# Editing a nanobody against the LytTR domain of LytT

The LytTR-type domain of the Bacillus anthracis sensory transduction protein LytT poses a mixed chemical problem. Aromatic rings lie near polar and basic side chains, so a binder must cover greasy surface without stranding groups that need hydrogen bonds.

Target sequence: LALPIEESIVLVNIEDIVYVGLVDGKVTVKTVRETYVTHDTLVILEKKLPQASFMRVHRSFIANINHITEIQPWFNSTYNLIMKEGSKVPVSRTYAKELKKLLRI

Starting nanobody: ELQLVESGGGLVQAGGSLTVSCAASGDTISNYAVGWSRQAPGKERELVAEISTRGRTTYADTVKGRFTISRDNAKNTLYLQMNSLKPEDTAMYYCAAFGVGDDDGPIHWGQGTQVTVSG

All structures and outcomes here are computed predictions of the interface, untested by experiment. Numbering runs sequentially along each chain, not by an antibody scheme. Edited residues are always the binder's. Each variant is made from and compared with the reference, the best design so far. The first reference is the starting nanobody, which has no reliable pose.

## Glu50 to Leu, Asp103 to Gln

These edits remove acids from CDR2 and CDR3, neither with an assignable contact. The variant scores below the reference. Its placement is also uncertain, so contacts cannot explain the drop.

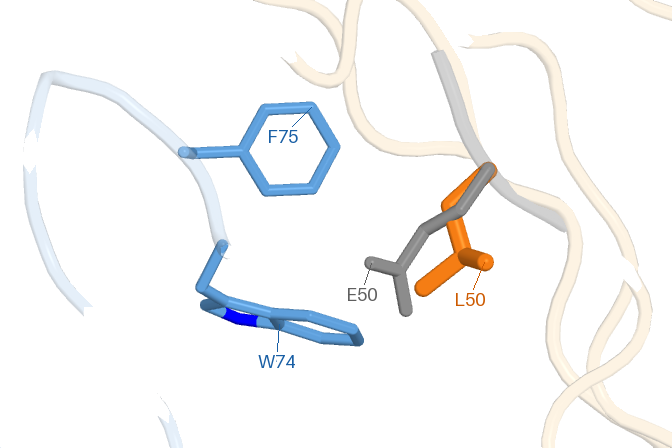
Glu50 to Leu near target Trp74 and Phe75, old binder overlaid on the new pose, with the old side chain gray, the new orange and target residues blue. These views use one predicted model apiece and draw its polar contacts as dashes; some don't hold up in repeat predictions, and the text doesn't count them.

## Phe98 to Gln, Gly99 to Leu, Asp104 to Glu

All three positions lie in CDR3 and have no defined partners yet. The result scores above the reference and replaces it.

A pose emerges. Gln98 rests against target Phe75 and hydrogen-bonds to target Asn76, as does the Leu99 backbone. Glu104 fits against target His58, Arg59 and Ser92, forming a salt bridge and backbone-mediated hydrogen bonds with the arginine and a hydrogen bond with the serine. Glutamate's extra methylene may supply the necessary reach, though the edits share the credit.

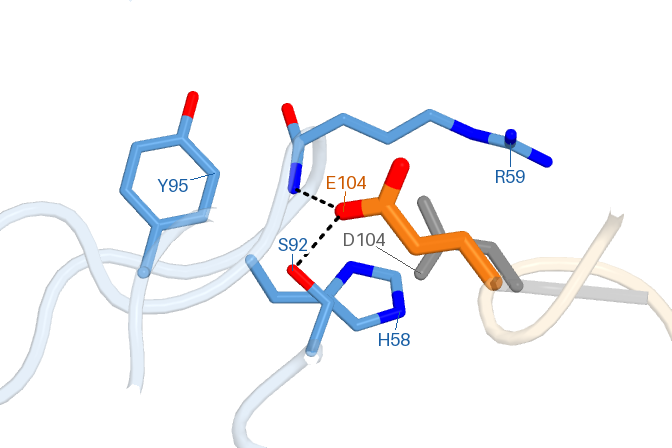
Asp104 to Glu with target His58, Arg59, Ser92 and Tyr95.

## Ala97 to Trp, Val100 to Tyr

In CDR3, Ala97 grazes target Phe75, and the Val100 backbone hydrogen-bonds to target Arg93. With both made aromatic, the design scores far below the reference. No dependable pose remains, perhaps because the loop cannot accommodate the added bulk.

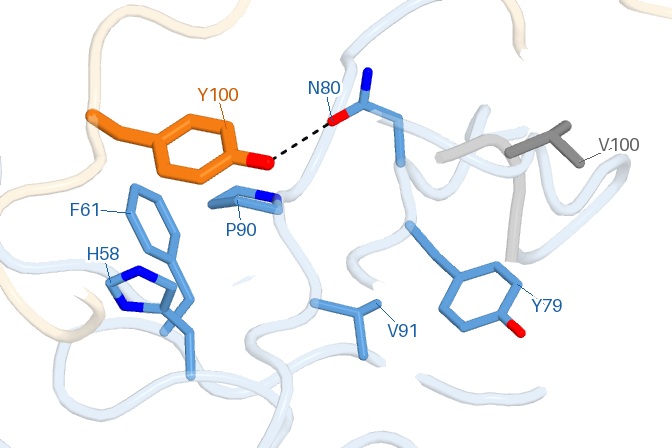
Val100 to Tyr near target His58, Phe61 and Tyr79, old binder overlaid on the new pose.

## Asp103 to Ala, Glu104 to Ala

Asp103 contacts target Thr78 and forms a salt bridge with target Arg93, while Glu104 pairs with target Arg59. Trimming both gives a variant that scores far below the reference. It cannot be placed reliably, suggesting that one or both charge pairs anchor CDR3.

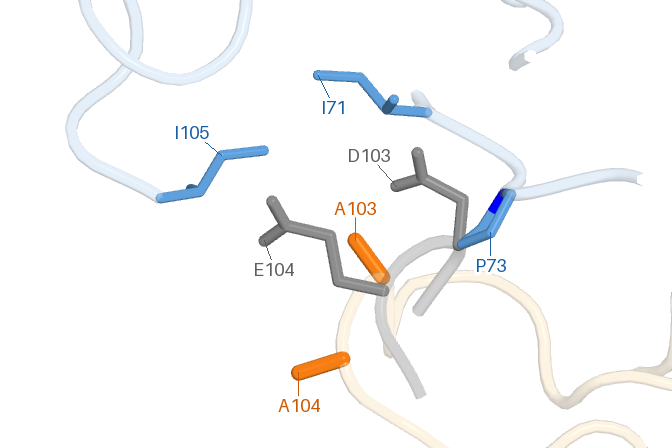
Asp103 to Ala and Glu104 to Ala near target Ile71, Pro73 and Ile105, old binder overlaid on the new pose.

## Gly35 to Phe, Val100 to Thr

Gly35 in CDR1 only brushes target Phe75, and Val100 holds target Arg93 through its backbone. This variant scores about level with the reference, which stays.

Phe35 now lies against target Phe75, and Thr100 keeps the backbone bond. Losses elsewhere may offset the gain: binder Ala96 and Trp109 leave target Phe75 and Trp74 respectively, and binder Glu104 loses its salt bridge.

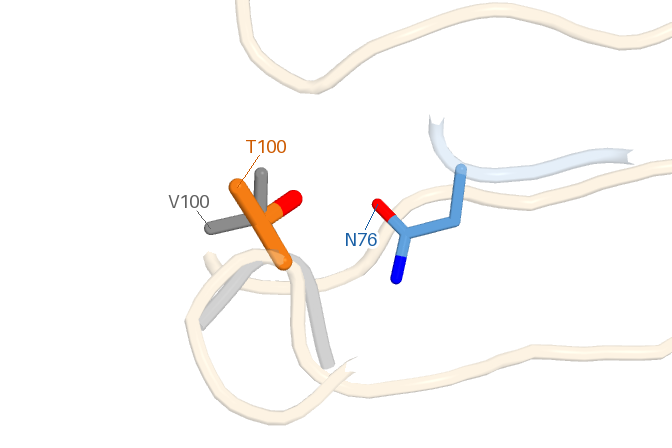
Val100 to Thr beside target Asn76.

## Gln98 to Met, Glu104 to Asp

Gln98 touches target Phe75 and hydrogen-bonds to target Asn76; Glu104 engages target His58, Arg59 and Ser92. The pair scores far below the reference, and the pose becomes uncertain. Methionine lacks glutamine's amide and aspartate is shorter than glutamate, so either could disrupt these polar contacts.

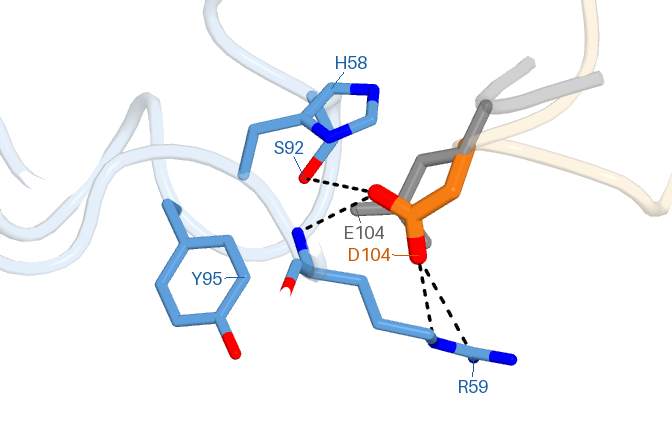
Glu104 to Asp with target His58, Arg59, Ser92 and Tyr95.

## Asp103 to Glu, Gly105 to Asp

Within CDR3, Asp103 pairs with target Arg93, and Gly105 skims target Arg59. The edited design scores far below the reference and has no trustworthy pose. Negative charge alone seems insufficient: the acid's length at 103 or glycine's flexibility at 105 may matter too.

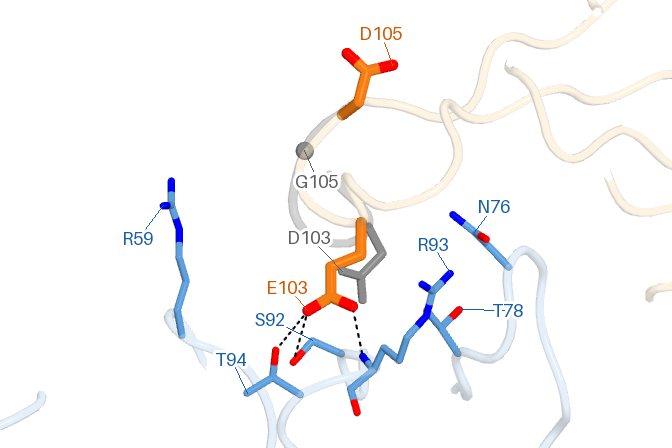
Asp103 to Glu and Gly105 to Asp with target Arg59, Thr78 and Arg93.

## Thr58 to Tyr, Val100 to Ala

Thr58 in CDR2 has no persistent partner, and Val100 makes its backbone bond to target Arg93. This combination scores above the reference, and both edits carry forward.

Tyr58 reaches target Pro73, Ala100 preserves the backbone bond, and binder Ser37 gains contact with target Phe75. Aromatic rings pair well with proline, and a backbone bond needs no large side chain, so either edit could contribute.

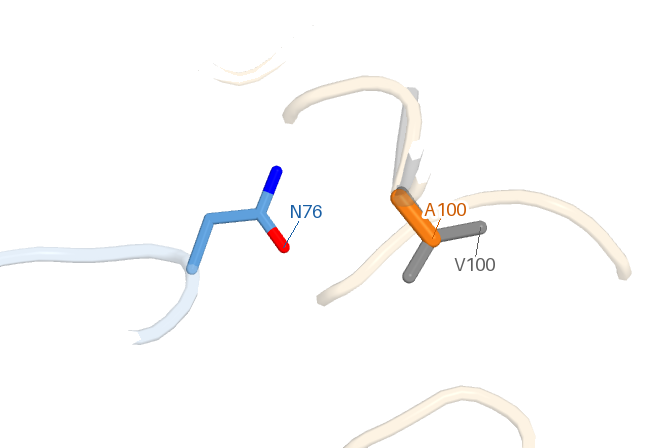
Val100 to Ala beside target Asn76.

## Glu50 to Leu, Ala100 to Gln

Glu50 lies against target Phe75 and hydrogen-bonds to the backbone of target Asn76, while Ala100 bonds to target Arg93. The variant scores far below the reference.

Leu50 touches target Trp74 and Phe75 but cannot replace the hydrogen bond. Gln100 merely grazes target Asn76, and binder Gly101 takes over the bond to target Arg93. The salt bridge from binder Glu44 to target Lys88 also disappears. The extra hydrophobic contact apparently fails to offset these changes.

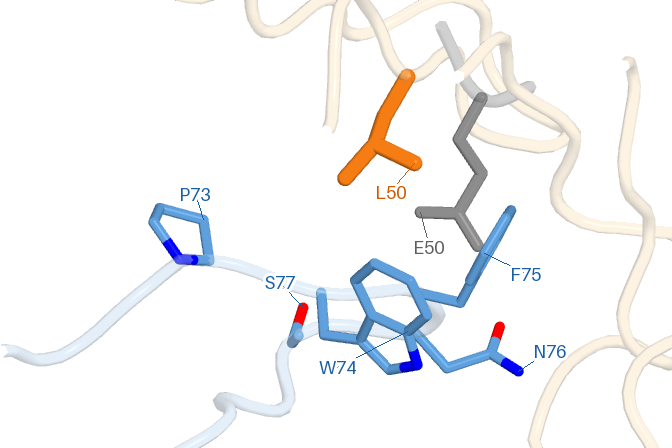
Glu50 to Leu with target Pro73 through Ser77.

## Tyr58 to Thr, Ala100 to Ile, Glu104 to Asp

The outgoing residues meet target Pro73, Arg93 and the Arg59 region respectively. Together the edits score below the reference.

Neither Thr58 nor Ile100 keeps a lasting contact. Asp104 hydrogen-bonds to target Ser92 and Thr94 and still touches target Arg59, but without the salt bridge. Binder Leu99 loses its bond to target Asn76. New contacts from binder Asp103 to target Arg93 and Thr94 may partly compensate.

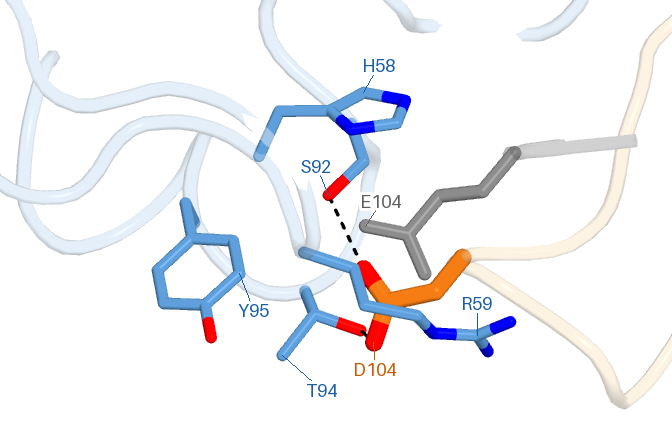
Glu104 to Asp with target His58, Arg59, Ser92 and Thr94.

## Tyr58 to Met, Gln98 to Leu, Ala100 to Gln

Tyr58 leans on target Pro73, Gln98 hydrogen-bonds to target Asn76, and Ala100 bonds to target Arg93. Their replacements score far below the reference, with no convincing pose. Loss of the ring at 58, loss of the amide at 98 and crowding at 100 are all plausible causes.

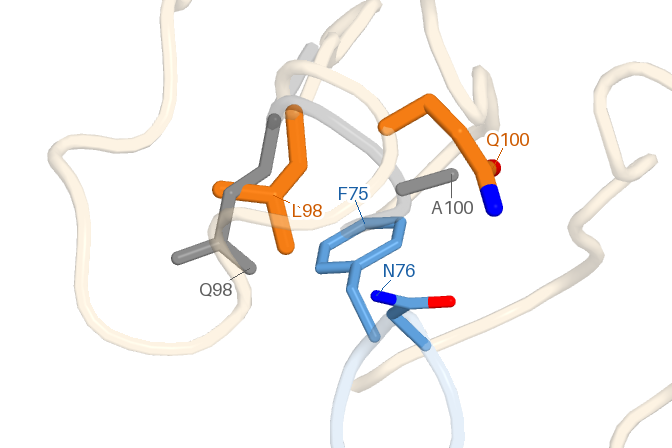
Gln98 to Leu and Ala100 to Gln with target Phe75 and Asn76.

## Arg54 to Ser, Leu99 to Pro

Arg54 in CDR2 makes no regular contact, and the Leu99 backbone bonds to target Asn76. The variant scores roughly even with the reference and is not adopted.

Ser54 also lacks a partner, and Pro99 retains the bond. Since proline has no backbone NH, this position probably bonds through its carbonyl.

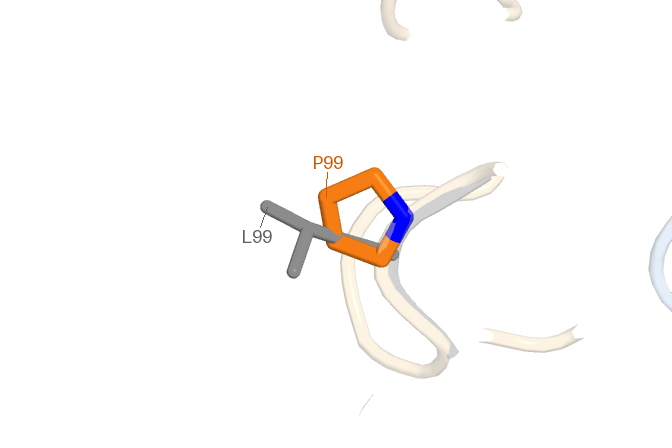
Leu99 to Pro, with no target residue near enough to draw.

## Gly35 to Phe, Asp103 to Val, Glu104 to Gln

Gly35 lightly touches target Phe75, while Asp103 and Glu104 pair with target Arg93 and Arg59. This design scores far below the reference, and its position is unresolved. Glutamine preserves glutamate's length but not its charge, and valine is nonpolar. Lost salt bridges are a likelier cause than Phe35, which was tolerated earlier.

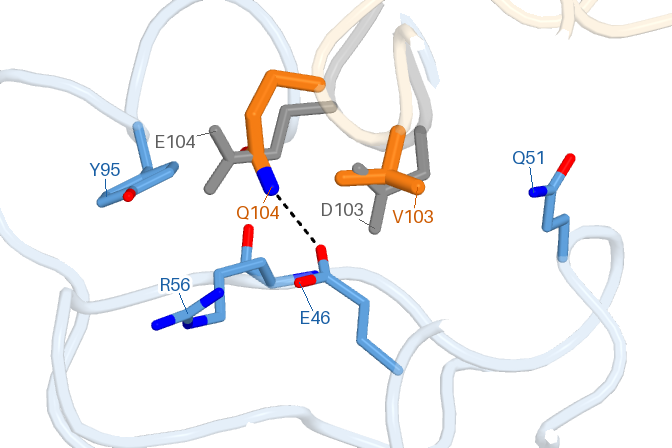
Glu104 to Gln and Asp103 to Val near target Glu46, Gln51, Arg56 and Tyr95, old binder overlaid on the new pose.

## Ala96 to Leu, Asp102 to Trp

In CDR3, Ala96 sits against target Phe75, and Asp102 brushes target Arg59, Asn76 and Arg93. With both enlarged, the nanobody scores far below the reference. No clear pose survives, possibly through crowding at the phenylalanine or removal of an acid near the arginines.

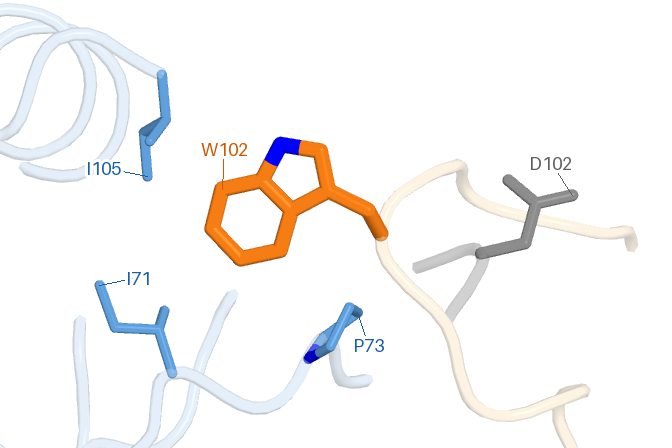
Asp102 to Trp near target Ile71, Pro73 and Ile105, old binder overlaid on the new pose.

## Leu99 to Thr, Ala100 to Ser

Leu99 and Ala100 use their backbones to bond to target Asn76 and Arg93 respectively. The hydroxyl-bearing variant scores below the reference.

Both bonds persist, and Ser100 adds a backbone bond to target Asn76. Binder Arg45 and Leu47 also gain contacts with target Lys88 and Pro73. The contacts do not explain the decline.

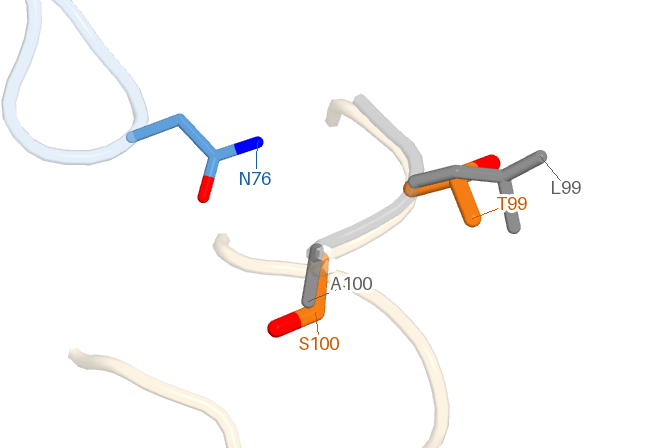
Ala100 to Ser and Leu99 to Thr beside target Asn76.

## Ala33 to Val, Gly101 to Asp

Ala33 in CDR1 contacts target Asn76, and Gly101 in CDR3 just reaches target Arg93. The variant scores slightly above the reference and takes its place.

Val33 touches both target Phe75 and Asn76, while Asp101 remains marginal, with no salt bridge. Target Phe75 gains binder Gln98 as a neighbor but loses binder Ser37 and Trp109. Valine's larger surface or added charge near the arginine could explain the small gain.

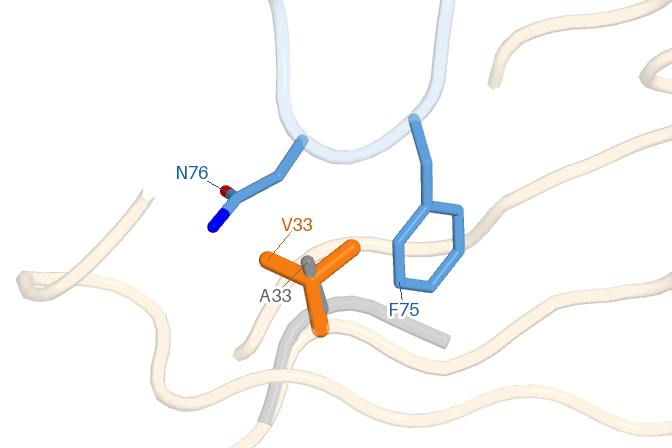
Ala33 to Val with target Phe75 and Asn76.

## Leu99 to Pro, Glu104 to Asp

Leu99 bonds to target Asn76, and Glu104 holds target His58, Arg59 and Ser92. These edits score far below the reference.

Pro99 loses the backbone bond. Asp104 hydrogen-bonds to all three of glutamate's partners but makes no salt bridge. Proline's earlier tolerance points toward the shorter acid, although the edits may interact.

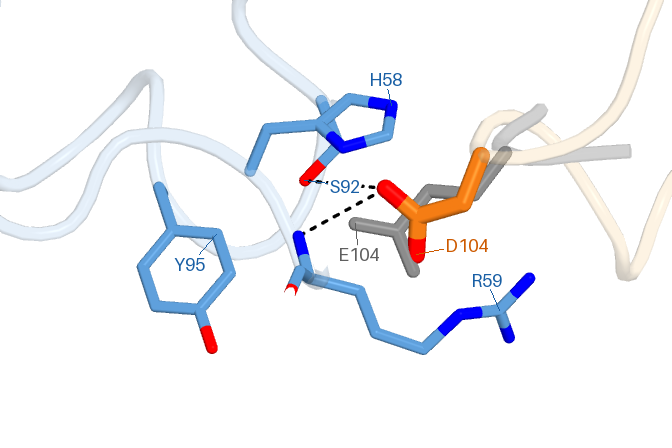
Glu104 to Asp among target His58, Arg59, Ser92 and Tyr95.

## Gly35 to Tyr, Ala100 to Gln, Asp103 to Asn

Gly35 grazes target Phe75, while target Arg93 receives a backbone bond from Ala100 and a salt bridge from Asp103. The result scores far below the reference and lacks a credible pose. Asparagine's missing charge may be responsible, as may bulk at 35 or 100.

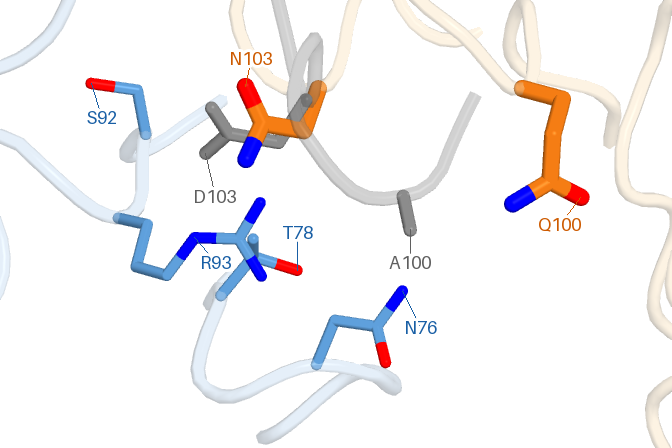
Asp103 to Asn and Ala100 to Gln with target Asn76, Thr78, Ser92 and Arg93.

## The resulting design

The best design is the variant that introduces Ala33 to Val and Gly101 to Asp. It inherits Thr58 to Tyr, Phe98 to Gln, Gly99 to Leu, Val100 to Ala and Asp104 to Glu. It scores far above the start, though its interface is predicted with only moderate confidence.

Final sequence: ELQLVESGGGLVQAGGSLTVSCAASGDTISNYVVGWSRQAPGKERELVAEISTRGRTYYADTVKGRFTISRDNAKNTLYLQMNSLKPEDTAMYYCAAQLADDDEGPIHWGQGTQVTVSG

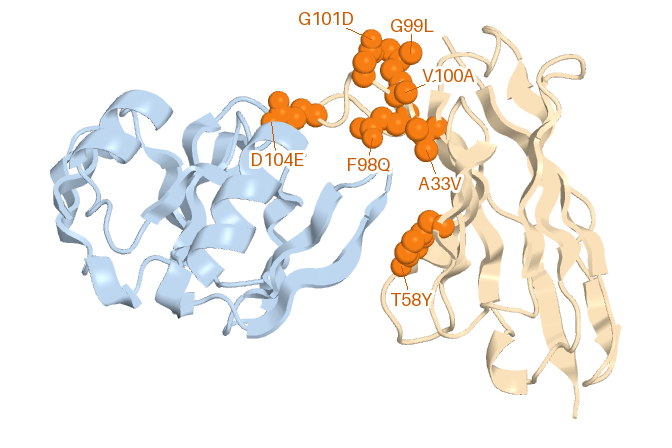
The final complex, target pale blue and binder pale orange, with side chains that differ from the start as orange spheres.

## What this target wants

Every variant combines edits, so preferences at single positions are inferences.

The predictions favor CDR3 acids of particular lengths facing the target's arginines: Asp103 for Arg93 and Glu104 for Arg59, which binder Asp102 also bridges in the final model. Every variant that replaces Asp103 or Glu104 scores below its reference, even when the charge is kept.

Around target Trp74 and Phe75, they favor a nonpolar cover from binder Val33, Leu47, Ala96, Ile107 and Trp109. Beside it, binder Glu50, Gln98 and the Leu99 backbone hydrogen-bond to target Asn76, and framework Glu44 pairs with target Lys88. Binder Tyr58 arrives with an improvement, but is not among the final model's main contacts.

At binder position 100, compact residues (Ala, Ser, Thr and Val) keep the backbone bond to target Arg93, although that alone does not ensure a gain. The predictions disfavor designs with Ile, Gln or Tyr there, added bulk at 96, 97 or 102, or nonpolar replacements for Glu50 and Gln98.